# Nanobody design against a biotin carboxyl carrier protein

The target is the biotin carboxyl carrier protein of acetyl-CoA carboxylase from Clostridia.

Target sequence: MNIKDIKALASVLQQADLTALDYSEGDMHIRLERNAPKLAAAVPQTLGEPVSLPAPVEEKNDFNNLSEVKSPMVGVFYAAPAPDAQPYVKVGDTVEKGQVICLIEAMKLMNDITAPVSGRIVDICAQDGAVLEYGQTIMKIV

Starting nanobody, numbered sequentially along the chain: EVQLVESGGGLVQAGGSLRLSCVASGITSGLIWMAWYRQPPGNERDWVATIVNDTTYYADSVKGRFTVSRDNAKNTLYLQMNSLEPEDTATYYCWDHFDDIWGQGTLVTVSS

Modelled complex:
Amino acid sequence: MNIKDIKALASVLQQADLTALDYSEGDMHIRLERNAPKLAAAVPQTLGEPVSLPAPVEEKNDFNNLSEVKSPMVGVFYAAPAPDAQPYVKVGDTVEKGQVICLIEAMKLMNDITAPVSGRIVDICAQDGAVLEYGQTIMKIV
Amino acid sequence: EVQLVESGGGLVQAGGSLRLSCVASGITSGLIWMAWYRQPPGNERDWVATIVNDTTYYADSVKGRFTVSRDNAKNTLYLQMNSLEPEDTATYYCWDHFDDIWGQGTLVTVSS
């Protein structure tokens, strides 16, 4: 089992909101554990003990909301509606929510990918003809 | 066998209109992702317009003057060209994305 497979298992654990995953295949055994992020323990009956202070991880990212556009499927990325055509969007373009920003082809099915929010394209993370994985970031919008 | 056959080209005066047709045979995917290109005399082939699903896209040079449409019952892609200019003179080709094939082309000549 390579590191790539281990990363895939960890992603499943997180996406399924599980706290532990046991995997066994032949002689190989892997156990992954995840601590859920929690505030201090709650006392359900009586509030006699002090509520533990959550330790907020202060991240000094005072930024406008970055939105990532992610691929909903495995497929081929197309930035333009035809070869040699102008791309749907370029870095620096302003887009509106619902505007088509690229296409993903999967098994002769064409999927229009639309902007999830209005904003400005700050990064295009895929190239024309590239194969995308499920959940792969395609673009970033601020 | 997939084939695309363009028709409707001809000689037209500037300011005139033409409608091109591209009849597809043997296409099993439907007319889902198709485009029109043109090749001016002595120049490279340029993209003109695309239809993907039900959404249409146009090159800036033809936007507002050309309209692409399709009739799935007839397996035909259309290009309505209005307000033609001499610069629109070219051989026009249709293209199918899924089969990656081109038609033979139809010549449009726009005279002053």
């Amino acid at each position: 089992m390579n590191i790539k497979d281990i990363k895939a298992l960890a992603s499943v654990l997180q996406q399924a909101d599980l706290t532990a995953l046991d995997y066994s295949e032949g002689d190989m055994h892997i156990r992954l554990e995840r601590n859920a992020p929690k505030l201090a323990a709650a006392v359900p009956q009586t509030l006699g003990e002090p509520v533990s202070l959550p330790a907020p991880v202060e991240e000094k990212n005072d930024f406008n909301n970055l939105s990532e556009v992610k691929s909903p499927m495995v497929g081929v990325f197309y930035a333009a509606p035809a070869p040699d055509a102008q791309p749907y969007v370029k870095v620096g373009d302003t887009v509106e929510k619902g505007q088509v920003i690229c296409l993903i082809e999967a098994m002769k099915l064409m999927n229009d990918i639309t902007a999830p929010v209005s904003g400005r394209i700050v990064d295009i993370c895929a190239q024309d003809g590239a194969v995308l994985e499920y959940g792969q970031t395609i673009m970033k919008i601020v | 066998e997939v084939q695309l056959v363009e028709s409707g080209g001809g000689l037209v005066q500037a300011g005139g209109s033409l409608r091109l047709s591209c009849v597809a045979s043997g296409i099993t995917s439907g007319l889902i992702w198709m485009a029109w290109y043109r090749q001016p005399p002595g120049n490279e082939r340029d993209w003109v317009a695309t239809i993907v699903n039900d959404t249409t896209y146009y090159a800036d040079s033809v936007k507002g003057r050309f309209t692409v449409s399709r009739d799935n019952a007839k397996n035909t892609l259309y290009l309505q060209m209005n307000s033609l200019e001499p610069e629109d003179t070219a051989t026009y080709y249709c293209w199918d994305h899924f089969d990656d094939i081109w038609g033979q082309g139809t010549l449009v000549t726009v005279s002053s």

All structures and binding effects here are computed, and however plausible, none has been measured.

## Trial 1

What does T50V do in the binder's CDR2?

Predicted affinity falls, so the starting design remains the parent, the best design so far. Thr50 lies against the target's Pro81 and hydrogen-bonds to its backbone. Valine is similar in size but lacks the hydroxyl, which may matter beside an exposed backbone. The variant cannot be placed reliably, so its contacts are unknown.

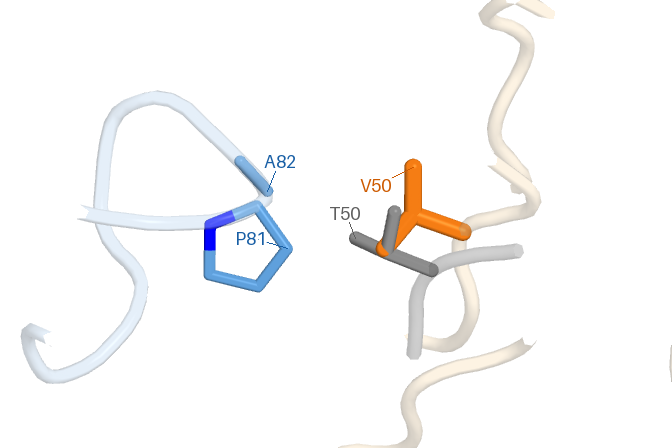
T50V near target Pro81 and Ala82, with the old side chain gray, the new one orange and target residues blue. Here and below, any dashes link polar atoms that lie close in one sampled model; the text counts only contacts that most of the models share.

## Trial 2

How do W33M in CDR1, N53V in CDR2 and H97R in CDR3 fare together?

Computed binding goes down sharply, and the parent stays. Trp33 contacts target Tyr78, Pro81, Leu103 and Met110 and hydrogen-bonds to the Pro81 backbone, a bond methionine cannot donate. His97 meets target Tyr78 and bonds to Glu105, while Asn53 only grazes Met110. With no dependable model of the variant, no single change can be blamed.

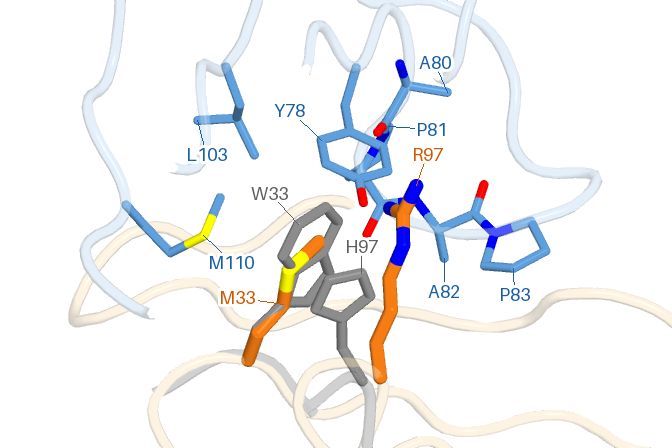
W33M and H97R laid onto the parent's pose, near target Tyr78, Pro81 and Met110.

## Trial 3

What follows from Y57W in CDR2 with F98L in CDR3?

The pair is predicted to be deleterious and is dropped. Tyr57 rests against target Pro81 and Tyr88, and Phe98 against Glu105, Lys108 and Met110. A bulkier ring might crowd the first patch, or leucine might underfill the second, but the variant's placement is too uncertain to tell.

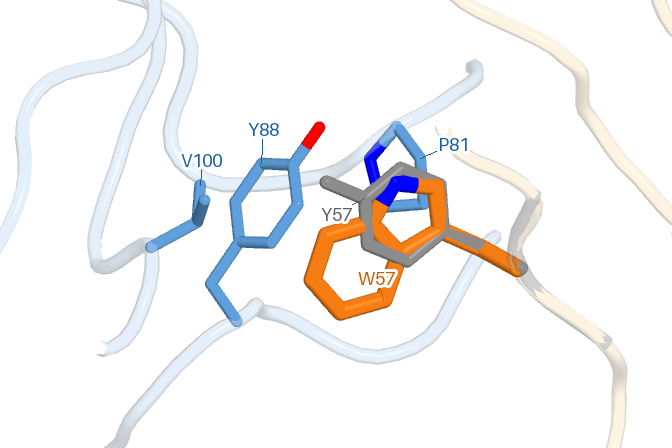
Y57W laid onto the parent's pose, near target Pro81, Tyr88 and Val100.

## Trial 4

What happens with W33R in CDR1 and Y57R in CDR2?

Predicted affinity rises, and this becomes the parent. Arg33 keeps tryptophan's contacts with target Tyr78 and Met110, gives up those with the Pro81 and Leu103 side chains, and hydrogen-bonds to the backbone of both Ala80 and Pro81. Arg57 retains target Pro81 and Tyr88 and adds a bond to the Pro87 backbone. Arginine's long reach and multiple donors plausibly suit these loop carbonyls, though the two changes are not separated.

Elsewhere, binder Asn53 gains a hydrogen bond to target Asp112, and Val52 reaches Pro81. Binder Trp47 loses Pro81 and Ala82. Binder Thr50 gains Ala82 but loses its Pro81 hydrogen bond, which therefore seems dispensable here.

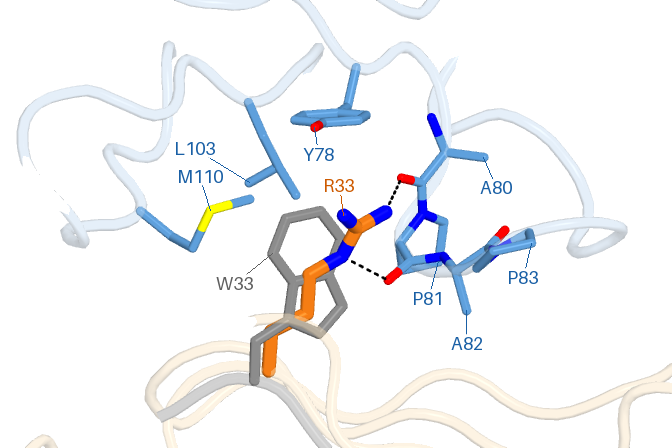
W33R among target Tyr78, Ala80, Pro81, Leu103 and Met110.

## Trial 5

Does D99E in CDR3 make a difference?

It is predicted to be neutral and is not kept. Asp99 has no steady contact, and the longer glutamate merely brushes target Lys108. The charges are complementary, but the encounter is probably too marginal to help.

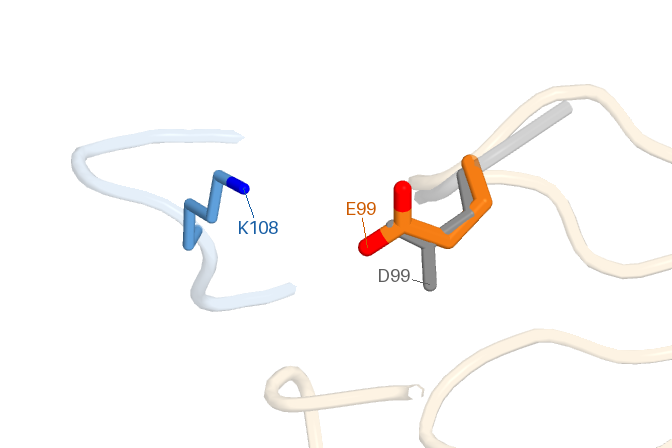
D99E beside target Lys108.

## Trial 6

What is the effect of R57F in CDR2 with W95F in CDR3?

Predicted affinity falls steeply, leaving the parent in place. Phenylalanine cannot reproduce Arg57's hydrogen bond to target Pro87, and it offers less surface than Trp95 for covering target Pro83. Either loss could contribute, and no trustworthy pose emerges to distinguish them.

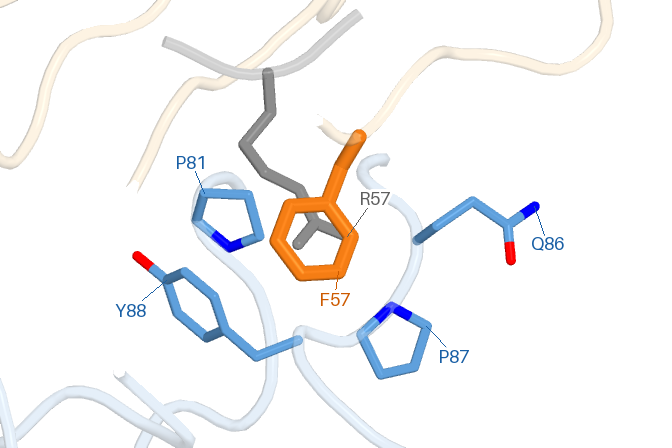
R57F near target Pro81, Pro87 and Tyr88.

## Trial 7

How does the binder respond to R33I in CDR1 with T50I and N53Y in CDR2?

The set is predicted to be strongly deleterious and is discarded. Isoleucine cannot make Arg33's backbone bonds, and it adds bulk where Thr50 meets target Pro81 and Ala82. Tyrosine may be too long to copy Asn53's bonds to target Asp112 and the Met110 backbone. These remain inferences, since the variant's position is unresolved.

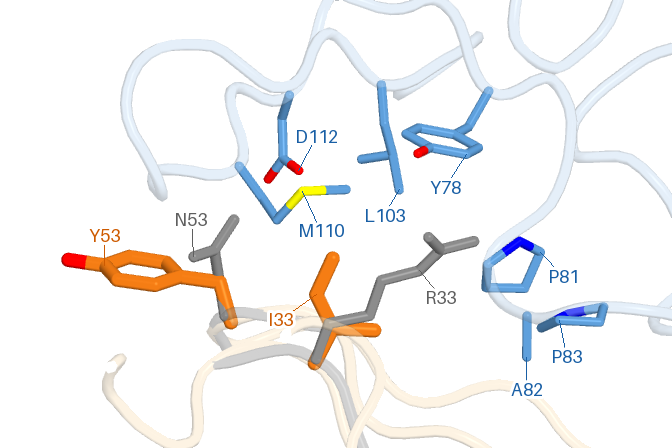
R33I and N53Y laid onto the parent's pose, near target Pro81, Met110 and Asp112.

## Trial 8

What comes of R33F in CDR1 with R57M in CDR2?

Computed binding goes down, so both arginines stay. The variant has no reliable placement. Its new side chains could offer nonpolar contact, but neither can donate the parent's hydrogen bonds to the target backbone at Ala80, Pro81 and Pro87.

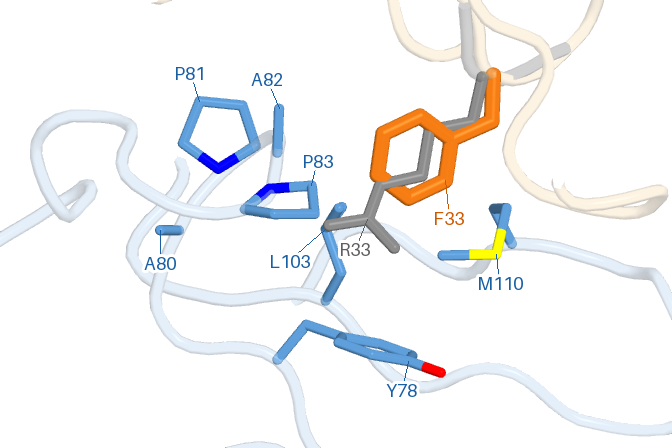
R33F near target Tyr78, Ala80, Pro81 and Met110.

## Trial 9

What does R57G do by itself in CDR2?

Predicted affinity falls a long way, and the parent is retained. Glycine removes the side chain that covers target Pro81 and Tyr88 and bonds to Pro87, and it may also loosen the binder's backbone. Although the variant's pose is uncertain, the result suggests that this position needs a substantial side chain.

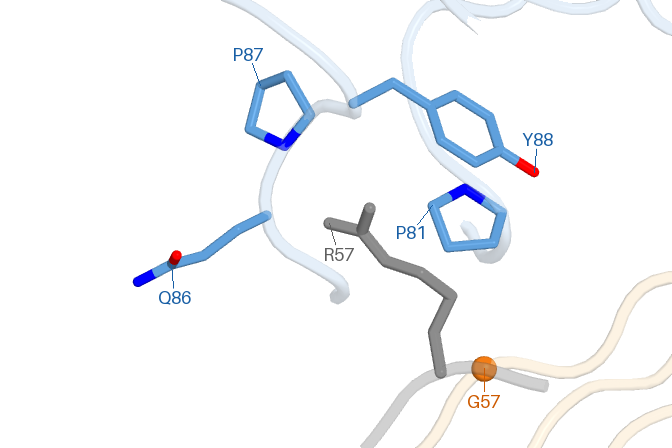
R57G near target Pro81, Pro87 and Tyr88.

## Trial 10

And R33F by itself in CDR1?

This change is predicted to be highly deleterious and is rejected. Phenylalanine yields no convincing pose, whereas both tryptophan and arginine hydrogen-bond to the target's Pro81 backbone. A donor therefore seems more important here than a ring. The contacts do not explain why the loss is milder with R57M in trial 8.

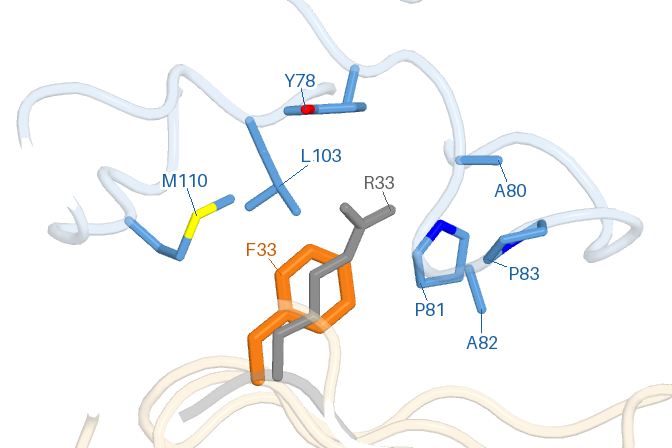
R33F among target Ala80, Pro81, Leu103 and Met110.

## Trial 11

What does T55N do in CDR2?

Computed binding goes up, and the change enters the parent. Thr55 has no steady contact, while Asn55 hydrogen-bonds to target Asp112, already a partner of binder Asn53. The amide reaches farther than threonine's hydroxyl, which probably lets it supply another donor to this carboxylate.

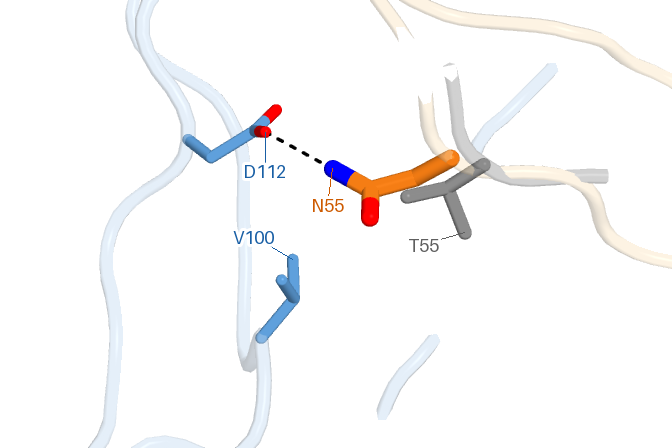
T55N near target Val100 and Asp112.

## Trial 12

How do R33D and A35P, both in CDR1, affect the design?

Predicted affinity falls markedly, and neither is kept. Aspartate puts a short, negative side chain where Arg33 donates to the target's Ala80 and Pro81 carbonyls. Ala35 only skims target Ala82, but proline could distort the binder's strand. The modelled complex is too uncertain to separate these effects.

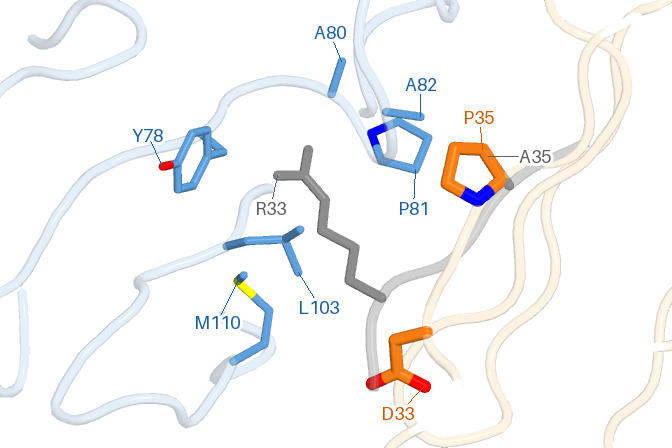
R33D and A35P laid onto the parent's pose, near target Ala80, Pro81 and Ala82.

## Trial 13

What if R33F in CDR1 is combined with V52L and R57M in CDR2?

Computed binding goes down heavily, and the parent stands. Val52 nestles against target Pro81, Leu103 and Met110, where leucine might be too large, and Arg57 covers Pro81 and Tyr88. The variant's contacts are unknown, however, and R33F alone is very damaging in trial 10, so little can be concluded about the other changes.

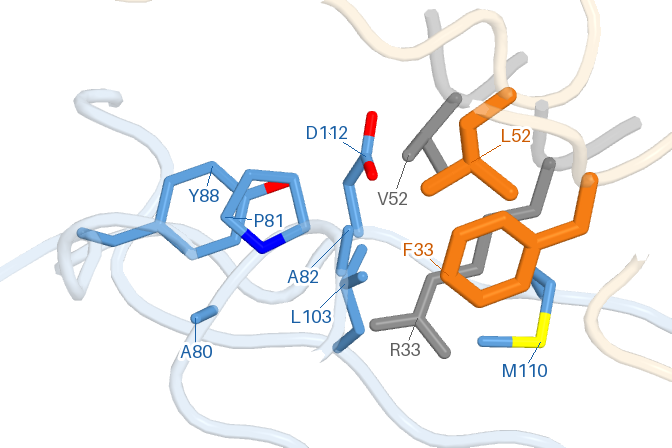
R33F and V52L near target Pro81, Leu103 and Met110.

## Trial 14

What results from R33L in CDR1 with F98H in CDR3?

Together they are predicted to be severely deleterious and are set aside. Leucine cannot bond to the target's Ala80 and Pro81 as Arg33 does. Histidine is smaller and more polar than Phe98, so it may suit target Met110 less well. No secure placement is available to check either idea.

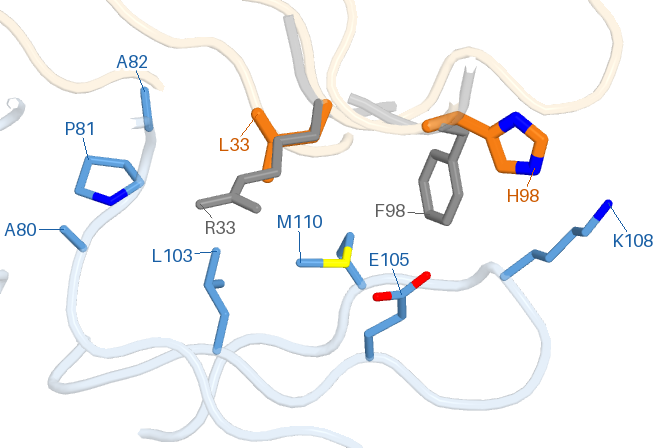
R33L and F98H near target Pro81, Glu105, Lys108 and Met110.

## Trial 15

How does F98L in CDR3 fare alone?

Predicted affinity falls sharply, so Phe98 stays. Its flat ring spans target Glu105, Lys108 and Met110, while the leucine variant cannot be positioned with confidence. Hydrophobicity alone appears insufficient, and the ring's breadth probably matters.

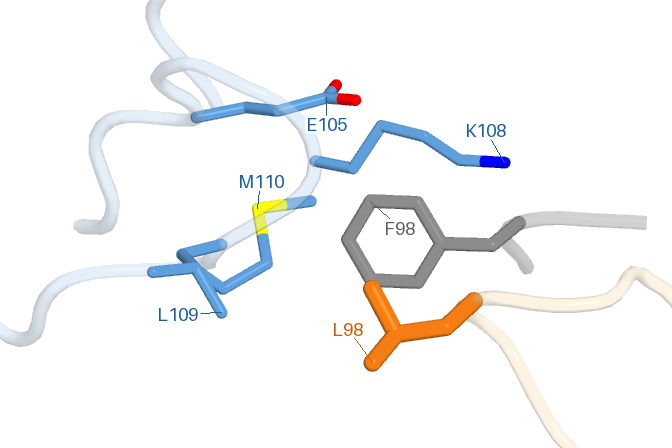
F98L beside target Glu105, Lys108 and Met110.

## Trial 16

What happens with S29H in CDR1 plus D54K and R57Y in CDR2?

The combination is predicted to be beneficial and becomes the parent. Positions 29 and 54 make no steady contact before or after. The restored Tyr57 meets target Pro81 and Tyr88, just as Arg57 does in the preceding parent, where its Pro87 bond is already absent. Binder Trp47 gains target Asp84, while Arg33 loses Tyr78 and Val52 loses Met110. These contacts do not explain the gain or single out a change.

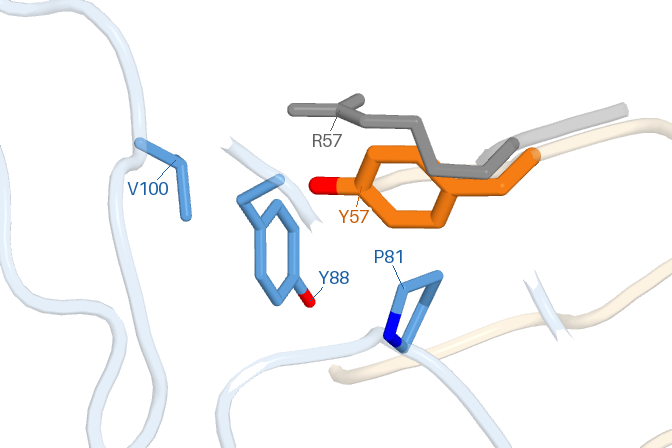
R57Y near target Pro81, Tyr88 and Val100.

## Trial 17

What do T50L and Y57W do together in CDR2?

Computed binding goes down greatly, and the parent is unchanged. Thr50 contacts target Pro81 and Ala82, and Tyr57 contacts Pro81 and Tyr88. Enlarging both may crowd the same proline, although the variant's pose is too doubtful to show this.

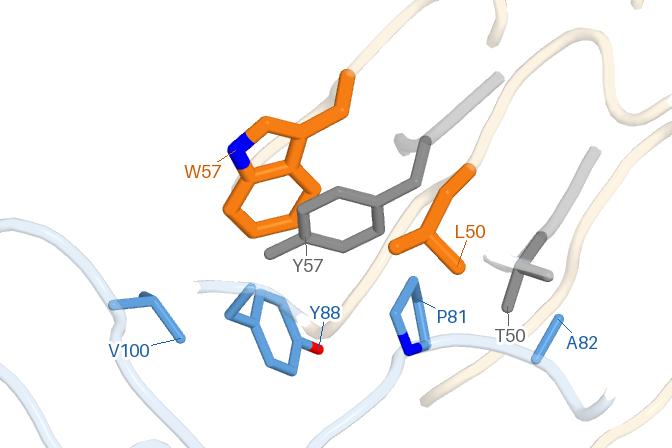
Y57W and T50L near target Pro81, Ala82 and Tyr88.

## Trial 18

What is the outcome of I32D and R33V in CDR1 with H97V in CDR3?

Predicted affinity falls far below the parent's, and the changes are dropped. Ile32 only lightly touches target Lys108 and Met110. Valines can replace neither Arg33's backbone bonds nor the bond from His97 to target Glu105, and may cover less of Met110. With the complex unresolved, each change's share is unknown.

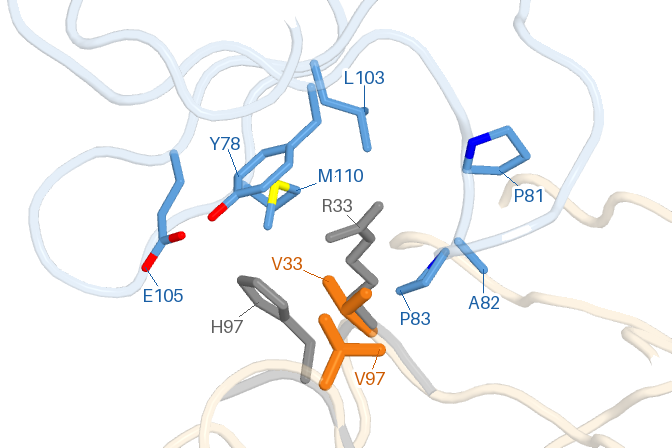
R33V and H97V laid onto the parent's pose, near target Tyr78, Pro81, Glu105 and Met110.

## What the target wants

The best design is that of trial 16, which differs from the start by S29H, W33R, D54K and T55N. Its predicted affinity is far higher than the start's, and its modelled interface is moderately confident.

Final sequence: EVQLVESGGGLVQAGGSLRLSCVASGITHGLIRMAWYRQPPGNERDWVATIVNKNTYYADSVKGRFTVSRDNAKNTLYLQMNSLEPEDTATYYCWDHFDDIWGQGTLVTVSS

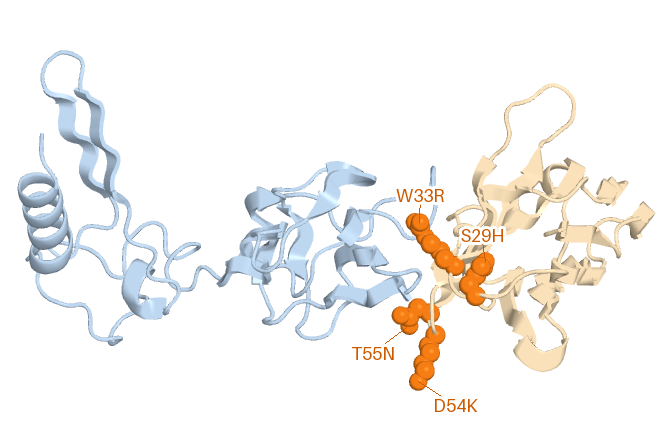
The final complex, with the target pale blue, the binder pale orange and side chains that differ from the start as orange spheres.

The predictions favor hydrogen-bond donors at two sites: binder Arg33 for the target's Ala80 and Pro81 backbone, and binder Asn53 and Asn55 for target Asp112. They also favor a broad ring, Phe98, over target Glu105, Lys108 and Met110, with binder His97 bonding to Glu105.

Around target Pro81, the preferred binder residues are the compact Thr50 and Val52, with tyrosine or arginine at 57 extending to target Tyr88. Binder Tyr37, Trp47 and Trp95 hold the target loop from Pro83 to Ala85, though none is tested alone.

The clearest things to avoid are phenylalanine at binder position 33, valine at 50, glycine at 57 and leucine at 98, each predicted to be deleterious by itself. Other side chains without a donor at 33, and added bulk at 50, 52 or 57, also look unfavorable, but that evidence comes only from combined changes.